Q: The target is an NTP pyrophosphohydrolase from Lactobacillaceae.

Target sequence: MTQDYIKTLRKKVGHEPIILNFSGGILTNNQNEILLQKRSDFNAWGLPGGALEFGESAQEACVREFLEETGLKVRTKSLLGLSTNFIQYYPNQDVAQAVTIEFIVELVEKTSKEVSSETFDLKYFSKDKLPKIFNKQHQLFIDHYFNGDYPFID

Starting minibinder sequence: MEKIKEDLKALKELLPEAKEETAKKEKKNPNAQVFFGAKRRDGGPVIADVEQIEDEIKELEKELEELEQ

A: All structures and binding effects here are computational predictions, with no experimental measurement behind them.

Q: What does I47N do in the binder's second strand?

A: The design is predicted to bind better and becomes the baseline. Ile47 rests against target Pro91. Asn47 keeps that contact, adds packing on target Phe42, and hydrogen bonds to the backbone of target Asp41, partly through its own backbone. A polar amide probably suits this exposed loop backbone better than a hydrocarbon does. Meanwhile, binder Asp49 gains a salt bridge to target Lys132, and binder Asp55 loses one.

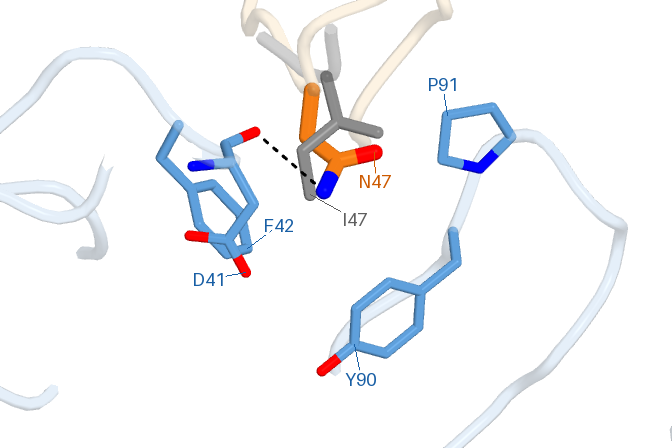
I47N near target Asp41, Phe42, Tyr90 and Pro91, with the old side chain gray, the new one orange and target residues blue. Here and below, any dashes link polar atoms that lie close in one sampled model; only those that persist from model to model count as bonds in the text.

Q: With Asn47 in place, what about E51D in the second helix?

A: Predicted binding is about the same, so the baseline stays. Glu51 forms a salt bridge with target Lys132, while Asp51, one carbon shorter, makes no lasting contact with the target. That bridge appears dispensable, perhaps because exposed charges are nearly as comfortable in water.

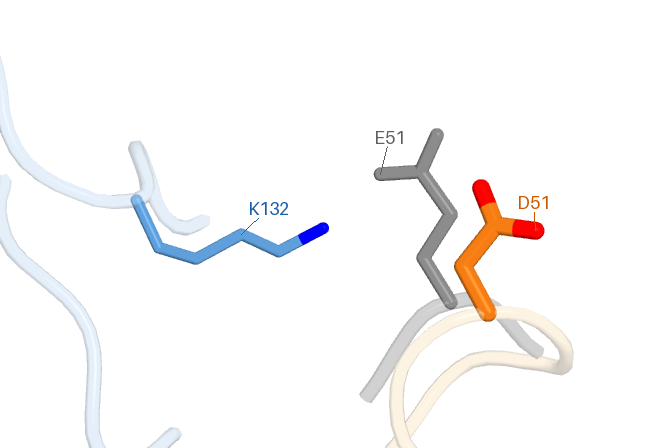
E51D beside target Lys132.

Q: How does the loop substitution D49E fare?

A: It is predicted to bind far worse and is dropped. Asp49 pairs with target Lys132, but with Glu49 the complex has no reliably predicted arrangement. Since the charge is unchanged, length or loop geometry may be what matters, though there are no dependable new contacts to confirm this.

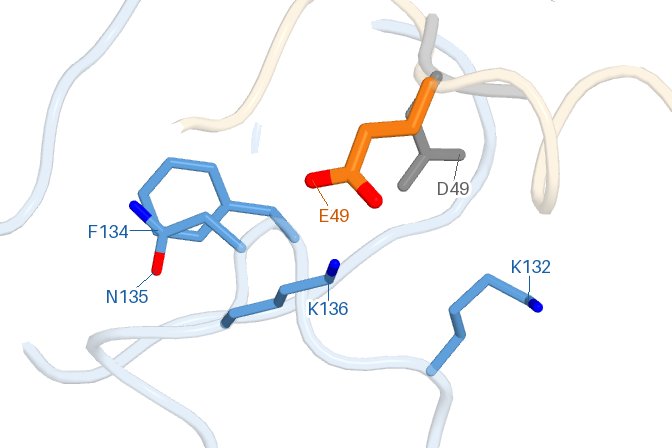
D49E with target Lys132, Phe134, Asn135 and Lys136.

Q: And A32L, in the first strand?

A: This design is predicted to bind worse, so Ala32 stays. The alanine lies against target Tyr89, and its backbone hydrogen bonds to target Lys136. Leucine touches both Tyr89 and Ile87 of the target but loses that hydrogen bond, and binder Gln33 stops packing on Lys136. The added bulk may shift the strand enough to outweigh the extra hydrophobic contact.

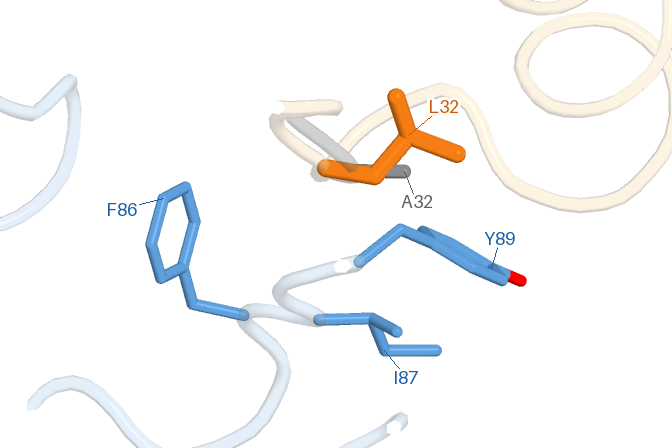
A32L alongside target Phe86, Ile87 and Tyr89.

Q: What happens when K25D reverses a charge in the first helix?

A: The binder is predicted to bind worse, and the substitution is not kept. Both side chains touch target Tyr89, although with aspartate, binder Asn31 loses its hydrogen bond to target Asn85. A long, positively charged side chain plausibly suits the aromatic ring better than a short, negative one.

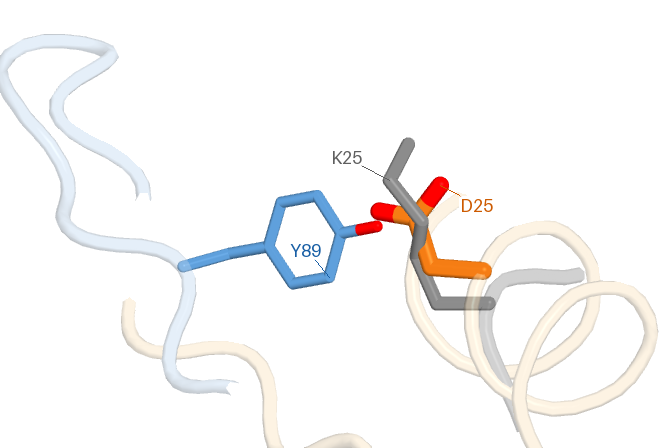
K25D next to target Tyr89.

Q: What about N31I, in the loop before the first strand?

A: It is predicted to bind far worse, leaving the baseline unchanged. Asn31 packs against and hydrogen bonds to target Asn85, while its backbone pairs with target Ile87. With isoleucine, no binding mode can be trusted. Its branched side chain cannot hydrogen bond and may also disfavor the turn leading into the strand.

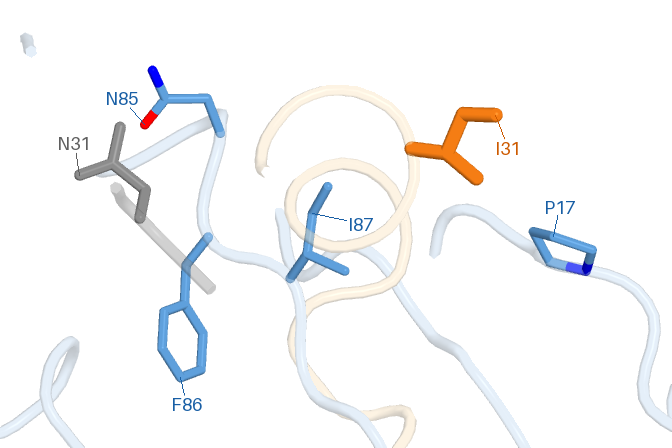
N31I laid onto the earlier design's pose, with target Pro17, Asn85, Phe86 and Ile87.

Q: How about an aromatic residue there, with N31W?

A: This too is predicted to bind far worse and is set aside. Asn31's contacts with target Asn85 and Ile87 again give way to an uncertain placement of the binder. Taken together, the two substitutions suggest that this position needs a compact polar side chain.

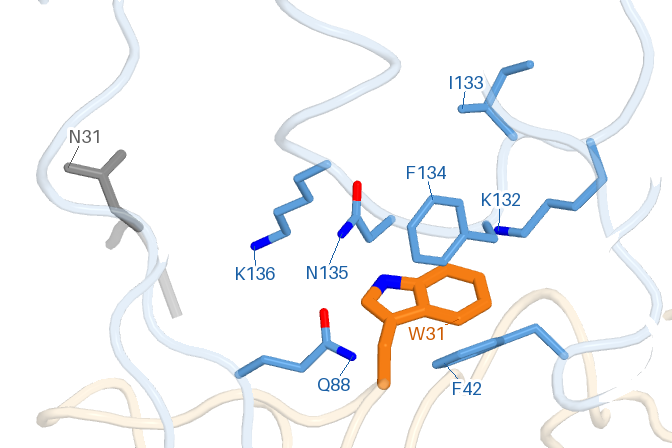
N31W laid onto the earlier design's pose, with target residues including Phe42, Gln88, Phe134 and Lys136.

Q: What does E51K do in the second helix?

A: Predicted binding hardly changes, and Glu51 is retained. The salt bridge to target Lys132 disappears, with Lys51 only grazing that residue. Tolerance of both shortening and charge reversal suggests that binder position 51 contributes little.

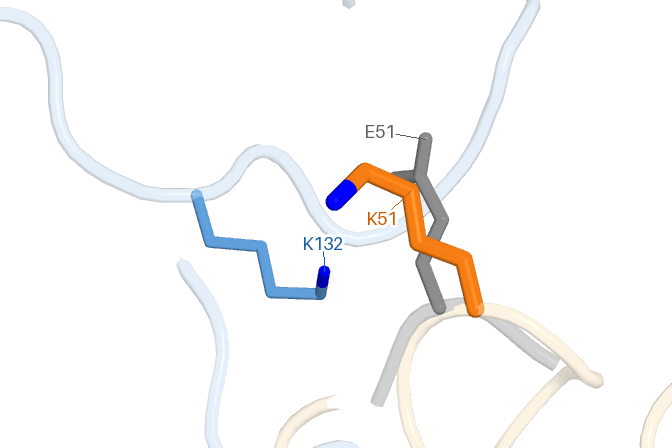
E51K beside target Lys132.

Q: And F36Y, in the first strand?

A: The design is predicted to bind about as well as the baseline, which stands. Phenylalanine and tyrosine both just brush target Pro91. The added hydroxyl finds no partner on the target, consistent with a position at the margin of the interface.

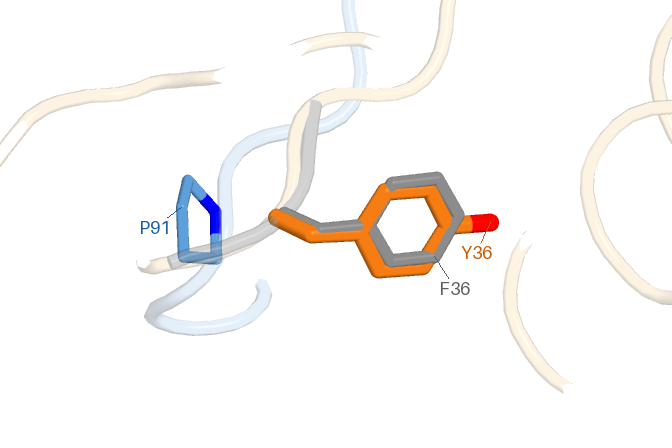
F36Y near target Pro91.

Q: What comes of E56R, in the second helix?

A: It is predicted to bind far better and becomes the baseline, now I47N+E56R. Glu56 has no persistent target contact. Arg56 forms a salt bridge with target Asp41, hydrogen bonds to its backbone, and packs against both Asp41 and Phe42. Arginine's reach and positive, hydrogen-donating tip seem well matched to this acidic loop. Elsewhere, binder Gln33 gains hydrogen bonds to target Gln88 and the Phe134 backbone, while it and binder Ala32 let go of target Lys136.

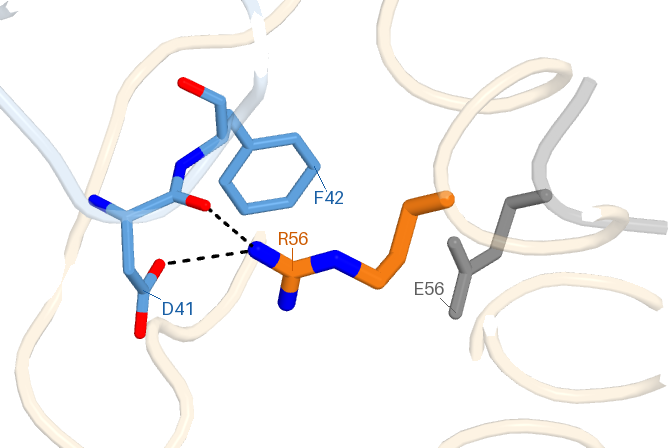
E56R with target Asp41 and Phe42.

Q: From that baseline, what does R56L do?

A: The design is predicted to bind far worse and is discarded. Leucine holds none of arginine's contacts with target Asp41 and Phe42, and binder Gln33 loses its hydrogen bond to target Gln88. Binder Phe35 now touches Phe42, but that apparently cannot make up for the missing interactions.

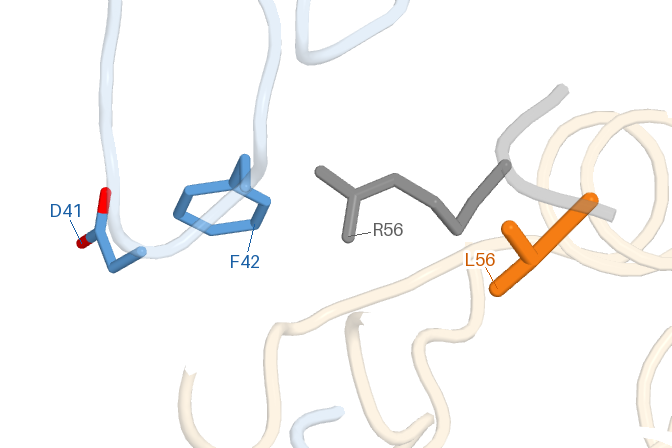
R56L with target Asp41 and Phe42.

Q: And R56M, with a longer, more flexible side chain than leucine?

A: Methionine is predicted to bind worse than the baseline, so Arg56 stays. It also makes no sustained contact with the target, giving up the salt bridge, hydrogen bond and packing at target Asp41 and Phe42. Length without a charged tip seems insufficient.

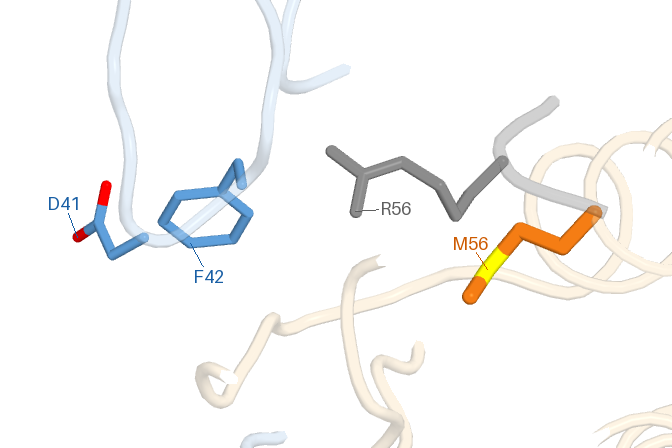
R56M near target Asp41 and Phe42.

Q: What about R56I?

A: It is also predicted to bind worse and is not carried forward. Ile56 fails to engage target Asp41 or Phe42, and the bond from binder Gln33 to target Gln88 is lost again. All three hydrophobic replacements point to the value of arginine's polar interactions, though the contacts do not explain why leucine costs the most.

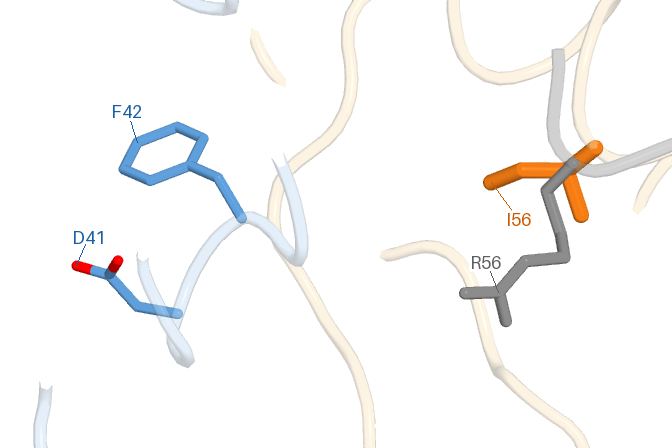
R56I beside target Asp41 and Phe42.

Q: How does R41N, in a binder loop, turn out?

A: The binder is predicted to bind far worse, so its Arg41 remains. That arginine packs on the target's Asp41 and hydrogen bonds to it through its own backbone, whereas asparagine scarcely reaches it. Binder Arg56 also loses its hydrogen bond to the Asp41 backbone, suggesting that the two arginines hold this target loop together.

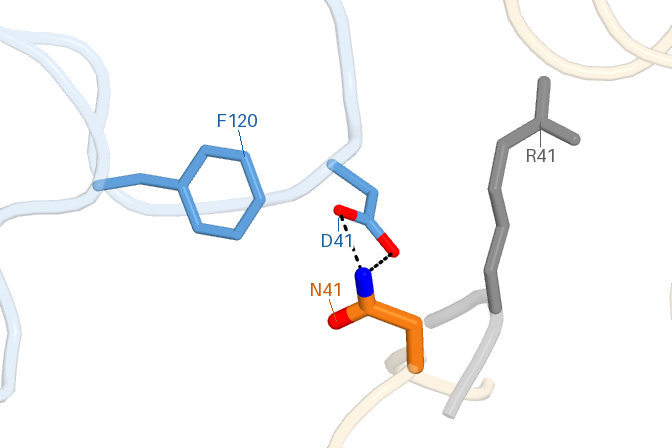
Binder R41N with target Asp41 and Phe120.

Q: Back in the second strand, what does N47S do?

A: This design is predicted to bind far worse and is dropped. In the current baseline, Asn47's steady contact is packing on target Pro91, which the smaller serine only skims. Farther away, binder Gln33 loses hydrogen bonds to target Gln88 and Asn135. A small polar group is apparently not enough here.

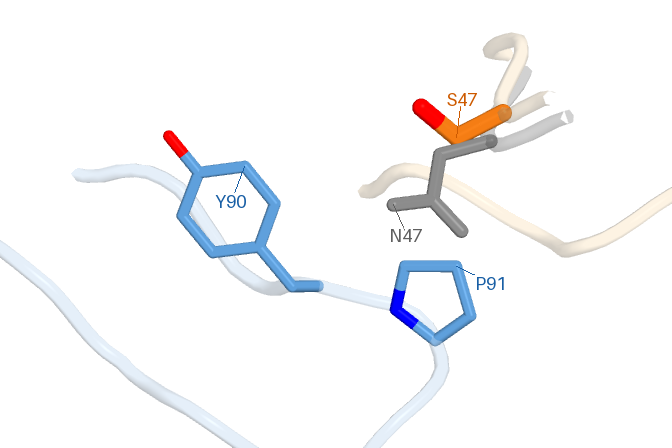
N47S next to target Tyr90 and Pro91.

Q: And N47A?

A: It is likewise predicted to bind far worse, and Asn47 stays. Alanine still packs on target Pro91, so that contact alone does not explain the result. The same two hydrogen bonds from binder Gln33 vanish, as with serine. Asparagine may help seat the binder in a way that supports the first strand's contacts.

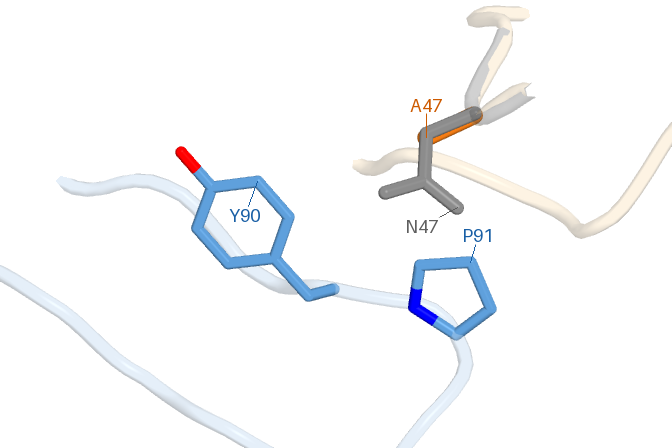
N47A next to target Tyr90 and Pro91.

Q: What does K25R do in the first helix?

A: Predicted binding is essentially level, so the baseline keeps Lys25. Arginine lies against target Tyr89 just as lysine does. Both are long and positively charged, which probably makes them interchangeable beside this ring.

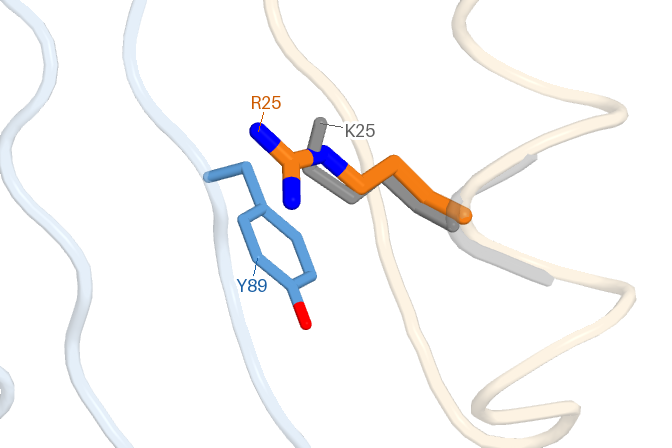
K25R against target Tyr89.

Q: How does K25I compare?

A: It is predicted to bind worse and is not adopted. Isoleucine preserves the packing on target Tyr89, but nearby contacts rearrange. Binder Asn29 gains a hydrogen bond to Tyr89, while binder Asn31 leaves target Phe86 and binder Gln33 loses its bond to target Gln88. Alongside aspartate and arginine, this suggests that length, positive charge or both matter beyond simply touching the ring.

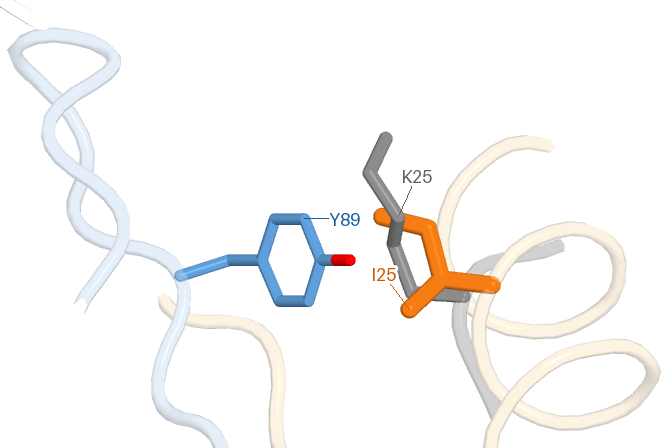
K25I against target Tyr89.

Q: Which design is best overall?

A: I47N+E56R, which is predicted to bind far better than the starting design and has a confidently modelled interface.

Its sequence is: MEKIKEDLKALKELLPEAKEETAKKEKKNPNAQVFFGAKRRDGGPVNADVEQIEDRIKELEKELEELEQ

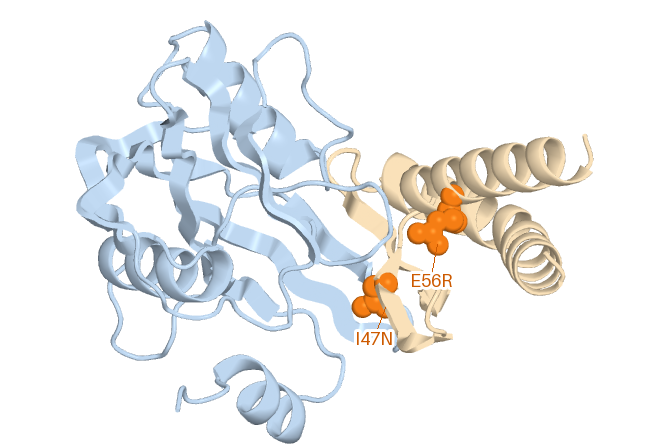
The whole final complex, with the target pale blue, the binder pale orange and the side chains that differ from the start as orange spheres.

Q: What does this target want from a binder?

A: The predictions favor a binder that pairs its backbone with the target's strand, here through binder Asn31, Gln33 and Phe35 against target Ile87 and Tyr89. Gln33 adds hydrogen bonds to target Gln88, Asn135 and the Phe134 backbone, while Phe35 packs on target Gln88, Tyr90 and Phe134, although neither binder residue is tested by substitution. Around that pairing, the binder does best with a compact polar asparagine at 31, a small alanine at 32, and lysine or arginine at 25 beside target Tyr89.

At the target's Asp41 and Phe42 loop, the predictions favor binder arginines at 41 and 56, with asparagine at 47 against target Pro91. They also favor aspartate over glutamate at binder position 49, while 36 and 51 tolerate the substitutions tried. The changes to avoid in the binder are bulky hydrophobic residues at 31 or 32, hydrophobic or acidic residues at 25 or 56, and shorter side chains at 41 or 47.